# Substitutions in a minibinder against an ArsR family regulator

A methionine on a target helix, ringed by nonpolar binder side chains, was the most distinctive residue of the modelled site. It belonged to an ArsR family transcriptional regulator from Hyphomonadaceae. Every structure and effect described here came from computational prediction, with nothing measured in a laboratory.

Target sequence: MNDEIASSAFAALGHPNRIRVLRMLVRAGPDGLTVTSLRERLGVPATTFAHHLKALAEAKLVIQDKRGRELYSTANYPLIRDLASFLMVECCVDSACPPQIMETEKNLS

Starting 71-residue minibinder: SMSEAQRIAEEISRLLEALETAPPEARRRYRRRLRELIERIRSSPRLRRAFESSGAGEIALMLVEFLLESS

Predicted starting complex, target first:
């Protein structure tokens, strides 16, 4: 994962409306949604929506493609997966945990 | 020695990586395991606190949940 790409993606996620747009696109699946449908669901002014969508596309969290006369947006699932994995590897690594009481669970499965 | 939160985080990370190349039947199995791990975290106040007190952990959990919502 490139640090510049990761930095851009996390910065783009720093707004509740951009999180909502991304969630809507993830839920829509690989077919995505038209720009019109996204805007109607989000319920914000057109210029505000355009700024949010542009920020997500520039961060590569959203992929846009033209299908006939309509512009569709889809979530970038590989990038979202890579970001989740990147952060998960760093979770709790340096926390100052007290010595753990060792419970030898012989079989947890 | 690793904490329970660390062990869970590492398992989630391995499952996410495996999903990238998983065939469809394995993908369903890995997604089910991911859901189980998320539920374990949410049902334990101690595990929830470990992930939430780490800003990175909270975002990572949100992204995993996004991925699980796609199908």
């Amino acid at each position: 994962m490139n640090d510049e790409i990761a930095s851009s993606a996390f910065a783009a996620l720093g707004h509740p409306n951009r999180i909502r747009v991304l969630r809507m696109l993830v839920r829509a699946g690989p077919d995505g949604l038209t720009v019109t449908s996204l805007r109607e669901r989000l319920g914000v002014p057109a210029t505000t929506f355009a700024h949010h969508l542009k920020a997500l596309a520039e961060a590569k969290l959203v992929i846009q493609d033209k299908r006939g006369r309509e512009l569709y947006s889809t979530a970038n699932y590989p990038l979202i997966r890579d970001l989740a994995s990147f952060l998960m590897v760093e979770c709790c690594v340096d926390s100052a945990c007290p010595p753990q009481i060792m419970e030898t669970e012989k079989n947890l499965s | 020695s690793m904490s329970e939160a660390q062990r869970i985080a590492e398992e989630i990370s391995r499952l996410l990586e495996a999903l990238e190349t998983a065939p469809p039947e394995a993908r369903r199995r890995y997604r089910r395991r991911l859901r189980e791990l998320i539920e374990r975290i949410r049902s334990s106040p101690r595990l929830r606190r470990a992930f939430e007190s780490s800003g990175a952990g909270e975002i990572a959990l949100m992204l995993v949940e996004f991925l699980l919502e796609s199908s």

That methionine, target Met88, initially met binder Ala9 and Ile12 from helix 1, Phe51 from helix 3, and Ala60 and Leu61 from helix 4. Each trial was made from, and compared with, the best design so far, called the template.

## 1. L63W

With L63W, predicted affinity fell sharply. Binder Leu63, in helix 4, had rested against target Ile80, Leu83 and Ala84, whereas the tryptophan variant could not be placed reliably. The indole was probably too large for this hydrophobic patch.

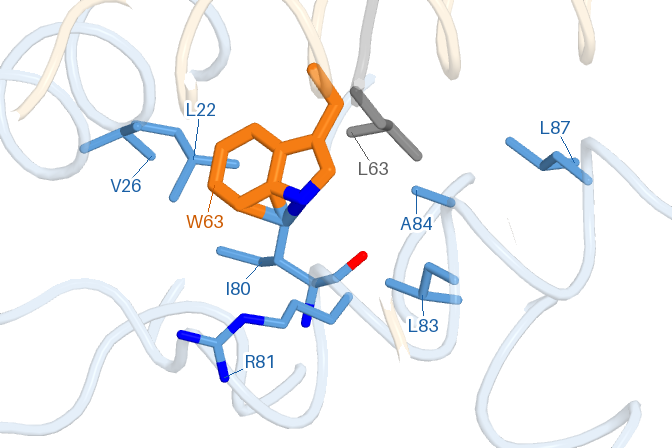
L63W near target Ile80, Leu83 and Ala84, with the old side chain gray, the new one orange and target residues blue. Throughout, dashed lines are the polar contacts of just the one model drawn; the text follows the consensus of the predictions, so the two can differ.

## 2. L63R

L63R was strongly disfavored by the calculation. The leucine's nonpolar contacts gave way to an uncertain binding mode, plausibly because arginine brought both extra length and a charge that would be costly to bury.

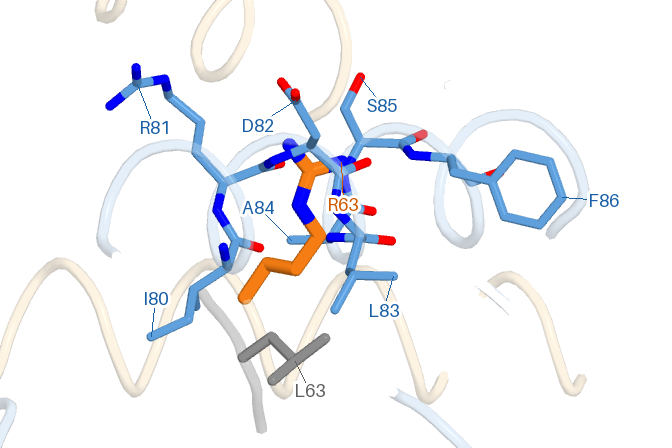
L63R overlaid on the template's pose, near target Ile80, Leu83 and Ala84.

## 3. L61W

Computed binding went down steeply with L61W. Binder Leu61 had lain against target Met88, and no dependable complex emerged with tryptophan. The larger ring may have crowded the methionine or the binder's own helices.

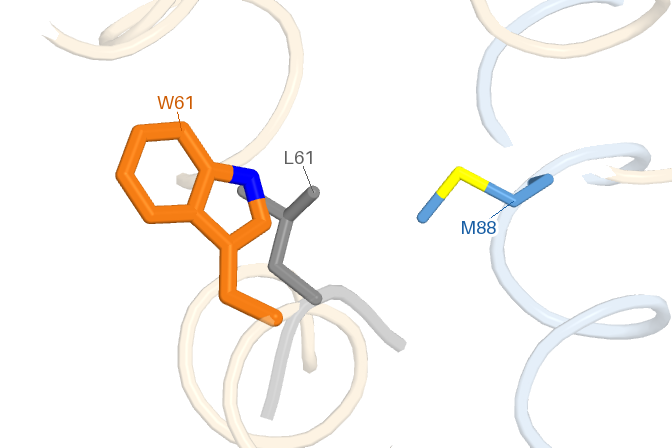
L61W beside target Met88.

## 4. A60G

A60G produced a large rise in predicted affinity and became the template. Binder Ala60 had pressed against target Leu87 and Met88, while glycine only grazed these and Ala84. Elsewhere, binder Met62 gained contact with target Ile19, and binder Ser70 left target Tyr77. Removing the methyl group may have let helix 4 settle more comfortably, outweighing glycine's usual cost to helix stability.

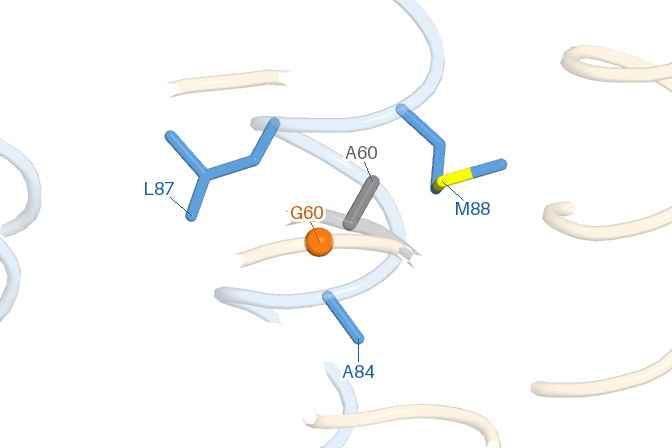
A60G facing target Ala84, Leu87 and Met88.

## 5. F51D

F51D sent computed binding far down. In the template, binder Phe51 of helix 3 covered target Met88, Cys91 and Cys92; with aspartate, the binder's placement was uncertain. A short carboxylate was presumably a poor substitute for an aromatic ring against these sulfur-containing side chains.

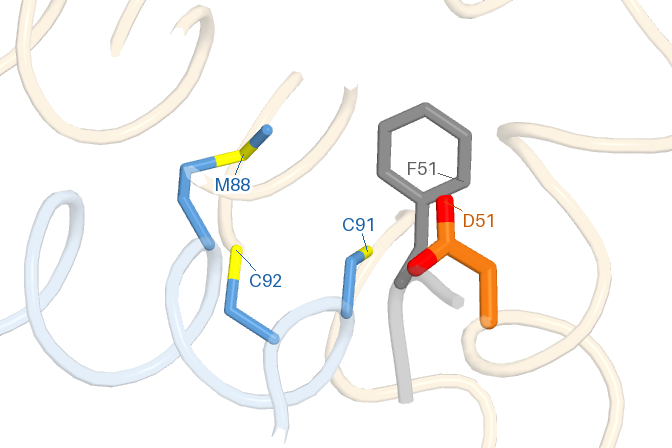
F51D with target Met88, Cys91 and Cys92.

## 6. A56V

The calculation heavily disfavored A56V. Binder Ala56, in helix 4, had only brushed target Phe10 and Leu87, and valine made fuller contact with Leu87. Binder Ser70 regained target Tyr77, but binder Ser13 lost its packing against target Ser85. Valine branches close to the backbone, which may have strained or displaced the helix.

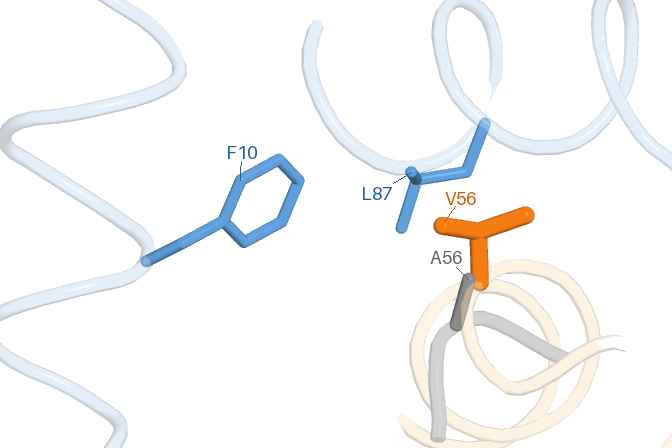
A56V beside target Phe10 and Leu87.

## 7. F66M

Predicted affinity rose with F66M, which was carried forward. Binder Phe66, late in helix 4, had contacted target Ile19 and Arg23, whereas methionine lay against Leu22 and Arg23. A flexible nonpolar chain may have followed this surface better than a rigid ring.

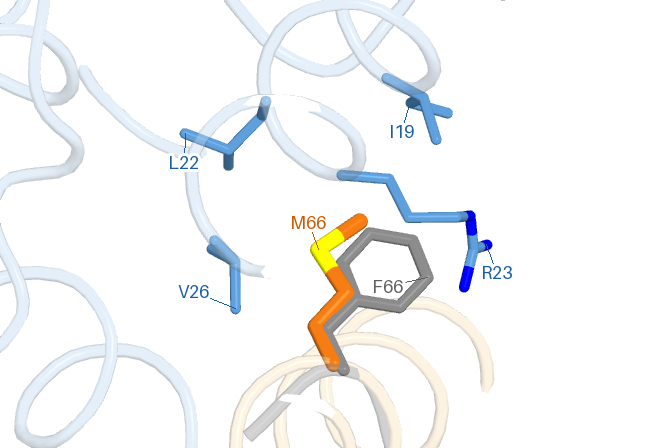
F66M among target Ile19, Leu22, Arg23 and Val26.

## 8. I41E, G55E, L63F and L67Q

Together, I41E, G55E, L63F and L67Q lowered computed binding greatly, leaving no trustworthy complex. Binder Ile41 (helix 2) and Gly55 (helix 4) had lightly touched target Met88 and Phe10, respectively. Binder Leu63 had nestled among target Leu13, Ile80, Leu83 and Ala84, and binder Leu67 against target Ile80 and Arg81. Added charge, aromatic bulk or lost hydrophobic surface could each have contributed.

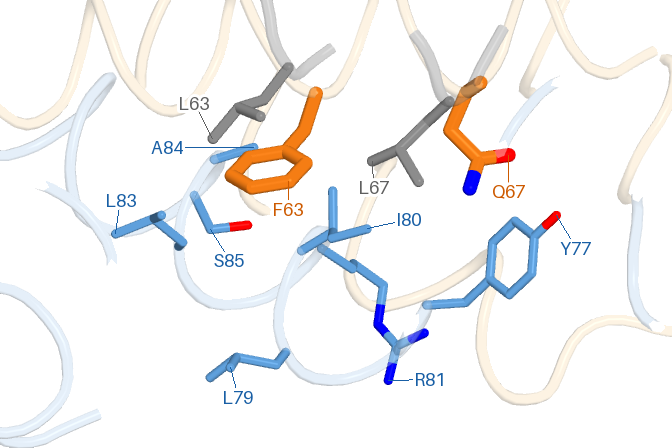
L63F and L67Q overlaid on the template's pose, near target Ile80, Arg81, Leu83 and Ala84.

## 9. Q6R, E17Q, M62E and E69I

The combination of Q6R, E17Q, M62E and E69I was favored by the calculation and became the template. In binder helix 1, Arg6 kept the glutamine's contact with target Cys92 and added Met102. Binder Gln17 hydrogen-bonded to target Ser85, whereas the glutamate had merely skimmed Arg81.

In helix 4, position 62 exchanged packing against target Ile19 for a salt bridge to Arg23. Position 69 gave up salt bridges to target Arg23 and Arg27, its isoleucine resting on Val26 and Arg27. Binder Ser13 also gained hydrogen bonds to target Ser85, binder Ile59 reached target Leu13, and binder Ser70 left target Val26. Relocating the acid may have kept Arg23 paired while allowing more nonpolar packing, but no substitution could be credited alone.

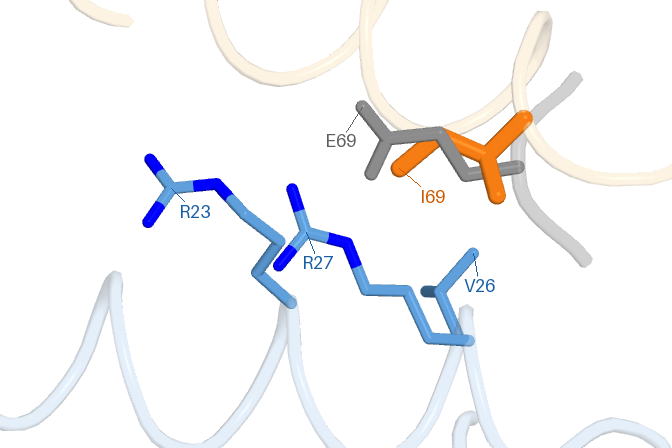
E69I with target Arg23, Val26 and Arg27.

## 10. G60H

After G60H, predicted affinity fell a long way. Binder Gly60 had sat just within reach of target Ala84, Leu87 and Met88, and the histidine variant found no well-defined position. There was probably no room for a ring between the helices.

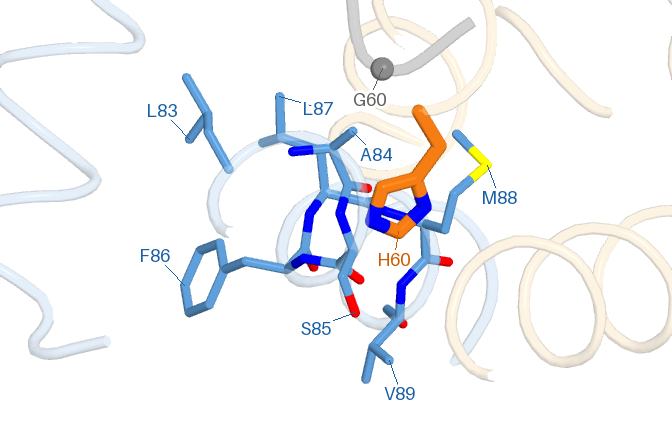
G60H overlaid on the template's pose, near target Ala84, Leu87 and Met88.

## 11. A56V

A56V, made on the newer template, again drove computed binding sharply down. Binder Ala56 now contacted target Leu87, Glu90 and Cys91, whereas valine met Met88 and Cys91. In helix 1, binder Ala9 lost target Met88, and binder Ser13 lost its hydrogen bonds to target Ser85. These distant losses suggested that the branched side chain had shifted the binder as a whole.

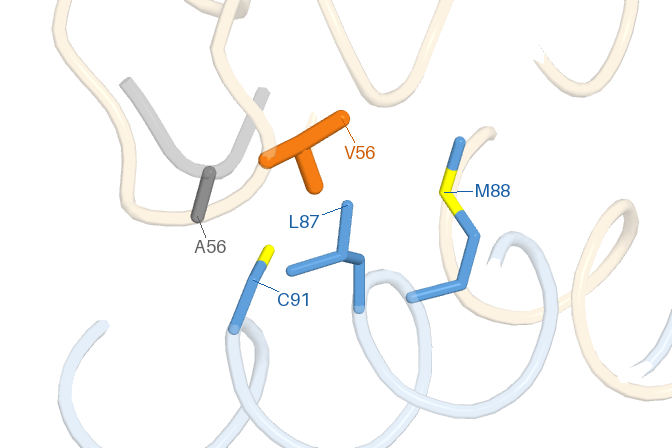
A56V near target Leu87, Met88 and Cys91, with the template overlaid on the variant's pose.

## 12. E62W

E62W caused a large fall in predicted affinity. Binder Glu62's salt bridge to target Arg23 was replaced by tryptophan packing against Ile19. Binder Ala9 gained target Cys91, but binder Ile59 lost target Phe10 and Leu13, and binder Leu63 also lost Leu13. The cost may have reflected both the missing charge pair and the disturbed packing nearby.

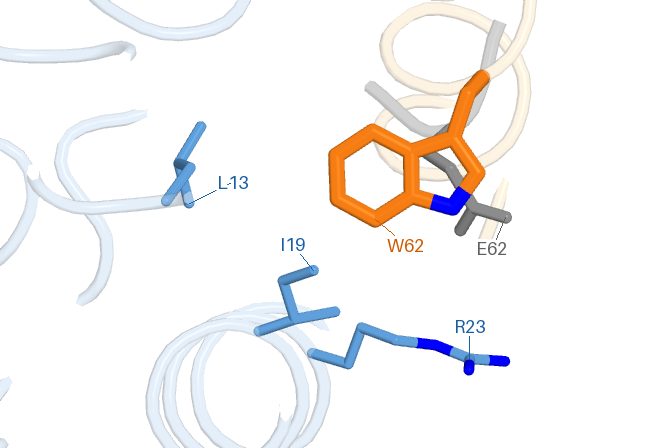
E62W near target Leu13, Ile19 and Arg23.

## 13. L63Y

L63Y was heavily disfavored by the calculation. Binder Leu63 had fitted among target Leu13, Ile80, Leu83 and Ala84, but tyrosine yielded no credible arrangement. Like the earlier replacements here, it probably exceeded a space suited to leucine.

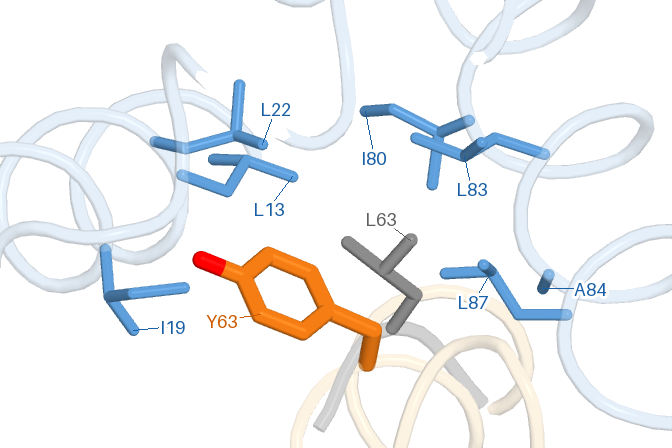
L63Y overlaid on the template's pose, among target Leu13, Ile80, Leu83 and Ala84.

## 14. R6Q, L16Y, Q17T and I59E

Computed binding dropped steeply with R6Q, L16Y, Q17T and I59E, and the new contacts could not be assigned reliably. In the template, binder Arg6 met target Cys92 and Met102, binder Leu16 covered target Ala84 and Ser85, and binder Gln17 hydrogen-bonded to that serine. Binder Ile59 lay among target Phe10, Leu13 and Leu87. A charge in that nonpolar cluster was a plausible cause, although the trial did not isolate it.

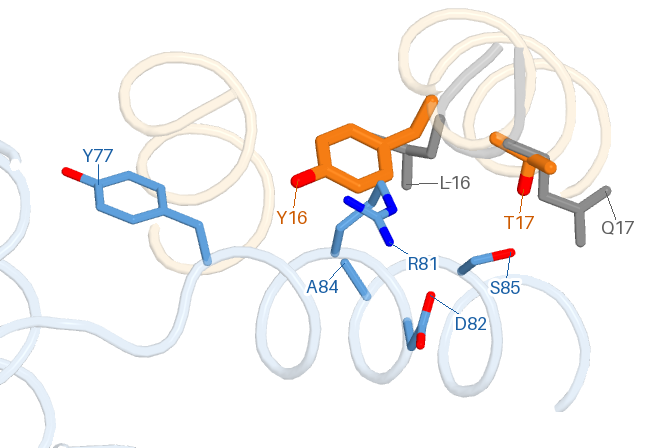
L16Y and Q17T overlaid on the template's pose, near target Arg81, Ala84 and Ser85.

## 15. A56H

Predicted affinity fell with A56H, though less than with valine. Binder His56 kept the alanine's contact with target Leu87 and reached Phe10, but lost Glu90 and Cys91. Being unbranched next to the backbone, histidine may have turned its bulk aside more easily than valine.

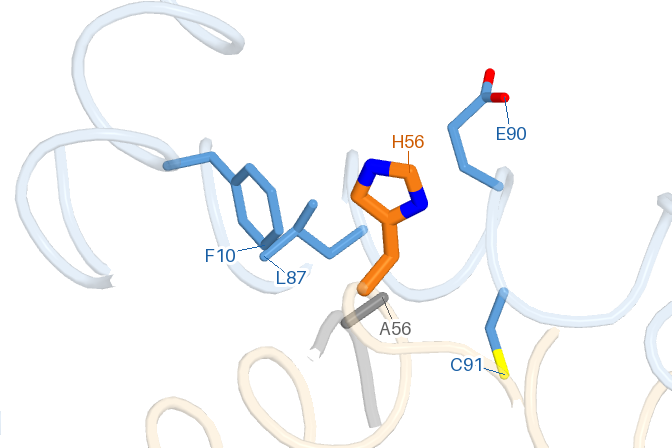
A56H with target Phe10, Leu87, Glu90 and Cys91.

## 16. S13A

S13A left computed binding essentially unchanged, and the template was kept. Binder Ser13, in helix 1, had formed hydrogen bonds to target Ser85, including its backbone, whereas alanine only grazed Ser85, Met88 and Val89. Those bonds apparently added little, perhaps because water could satisfy the same groups.

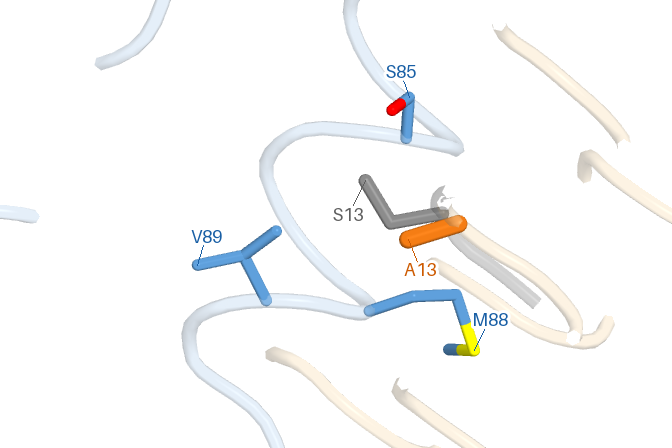
S13A near target Ser85, Met88 and Val89.

## 17. G60I

The calculation strongly disfavored G60I. Where binder Gly60 had made only glancing contact, isoleucine pressed on target Leu87, Met88 and Cys91. Binder Ala56 gained target Phe10, but binder Ser13 and Gln17 each lost a hydrogen bond to target Ser85, and binder Phe51 lost target Cys91. The added side chain seemed to act as a wedge.

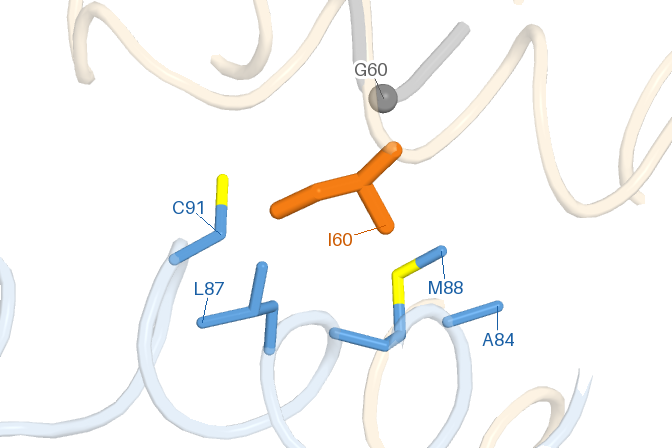
G60I facing target Ala84, Leu87, Met88 and Cys91.

## The final design and the target's preferences

The best design came from trial 9 and carried Q6R, E17Q, A60G, M62E, F66M and E69I. Its predicted affinity was far above that of the starting design, and its interface was modelled with confidence.

Final sequence: SMSEARRIAEEISRLLQALETAPPEARRRYRRRLRELIERIRSSPRLRRAFESSGAGEIGLELVEMLLISS

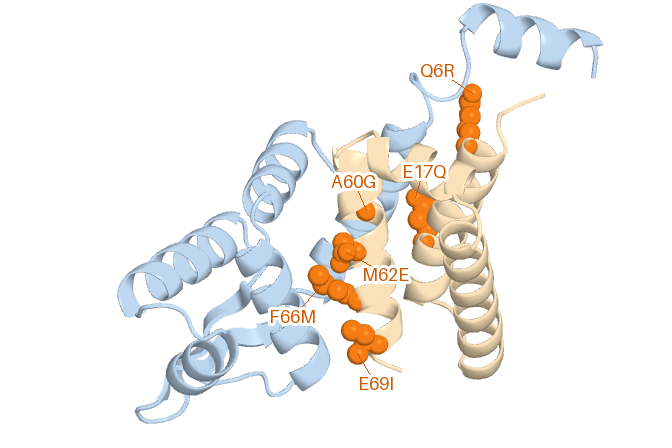
The final complex, with the target pale blue, the binder pale orange and side chains that differ from the start as orange spheres.

The predictions favored a closely fitting, largely nonpolar face on binder helix 4. Glycine was preferred at position 60 and alanine at 56, both opposite target Leu87. Leucine suited position 63, against target Leu13, Ile80, Leu83 and Ala84, while binder Leu61 and the aromatic Phe51 suited target Met88. Binder Leu16, Ile59 and Leu67 extended the nonpolar surface, although they were changed only in groups.

Along the target helix bearing Arg23 and Val26, the predictions favored a flexible methionine at binder position 66 and, within a combined change, an acid at 62 and isoleucine at 69. The hydroxyl of binder Ser13 appeared dispensable. The calculations argued against added bulk at binder positions 56 and 60 to 63, and against charge at 51 or 63.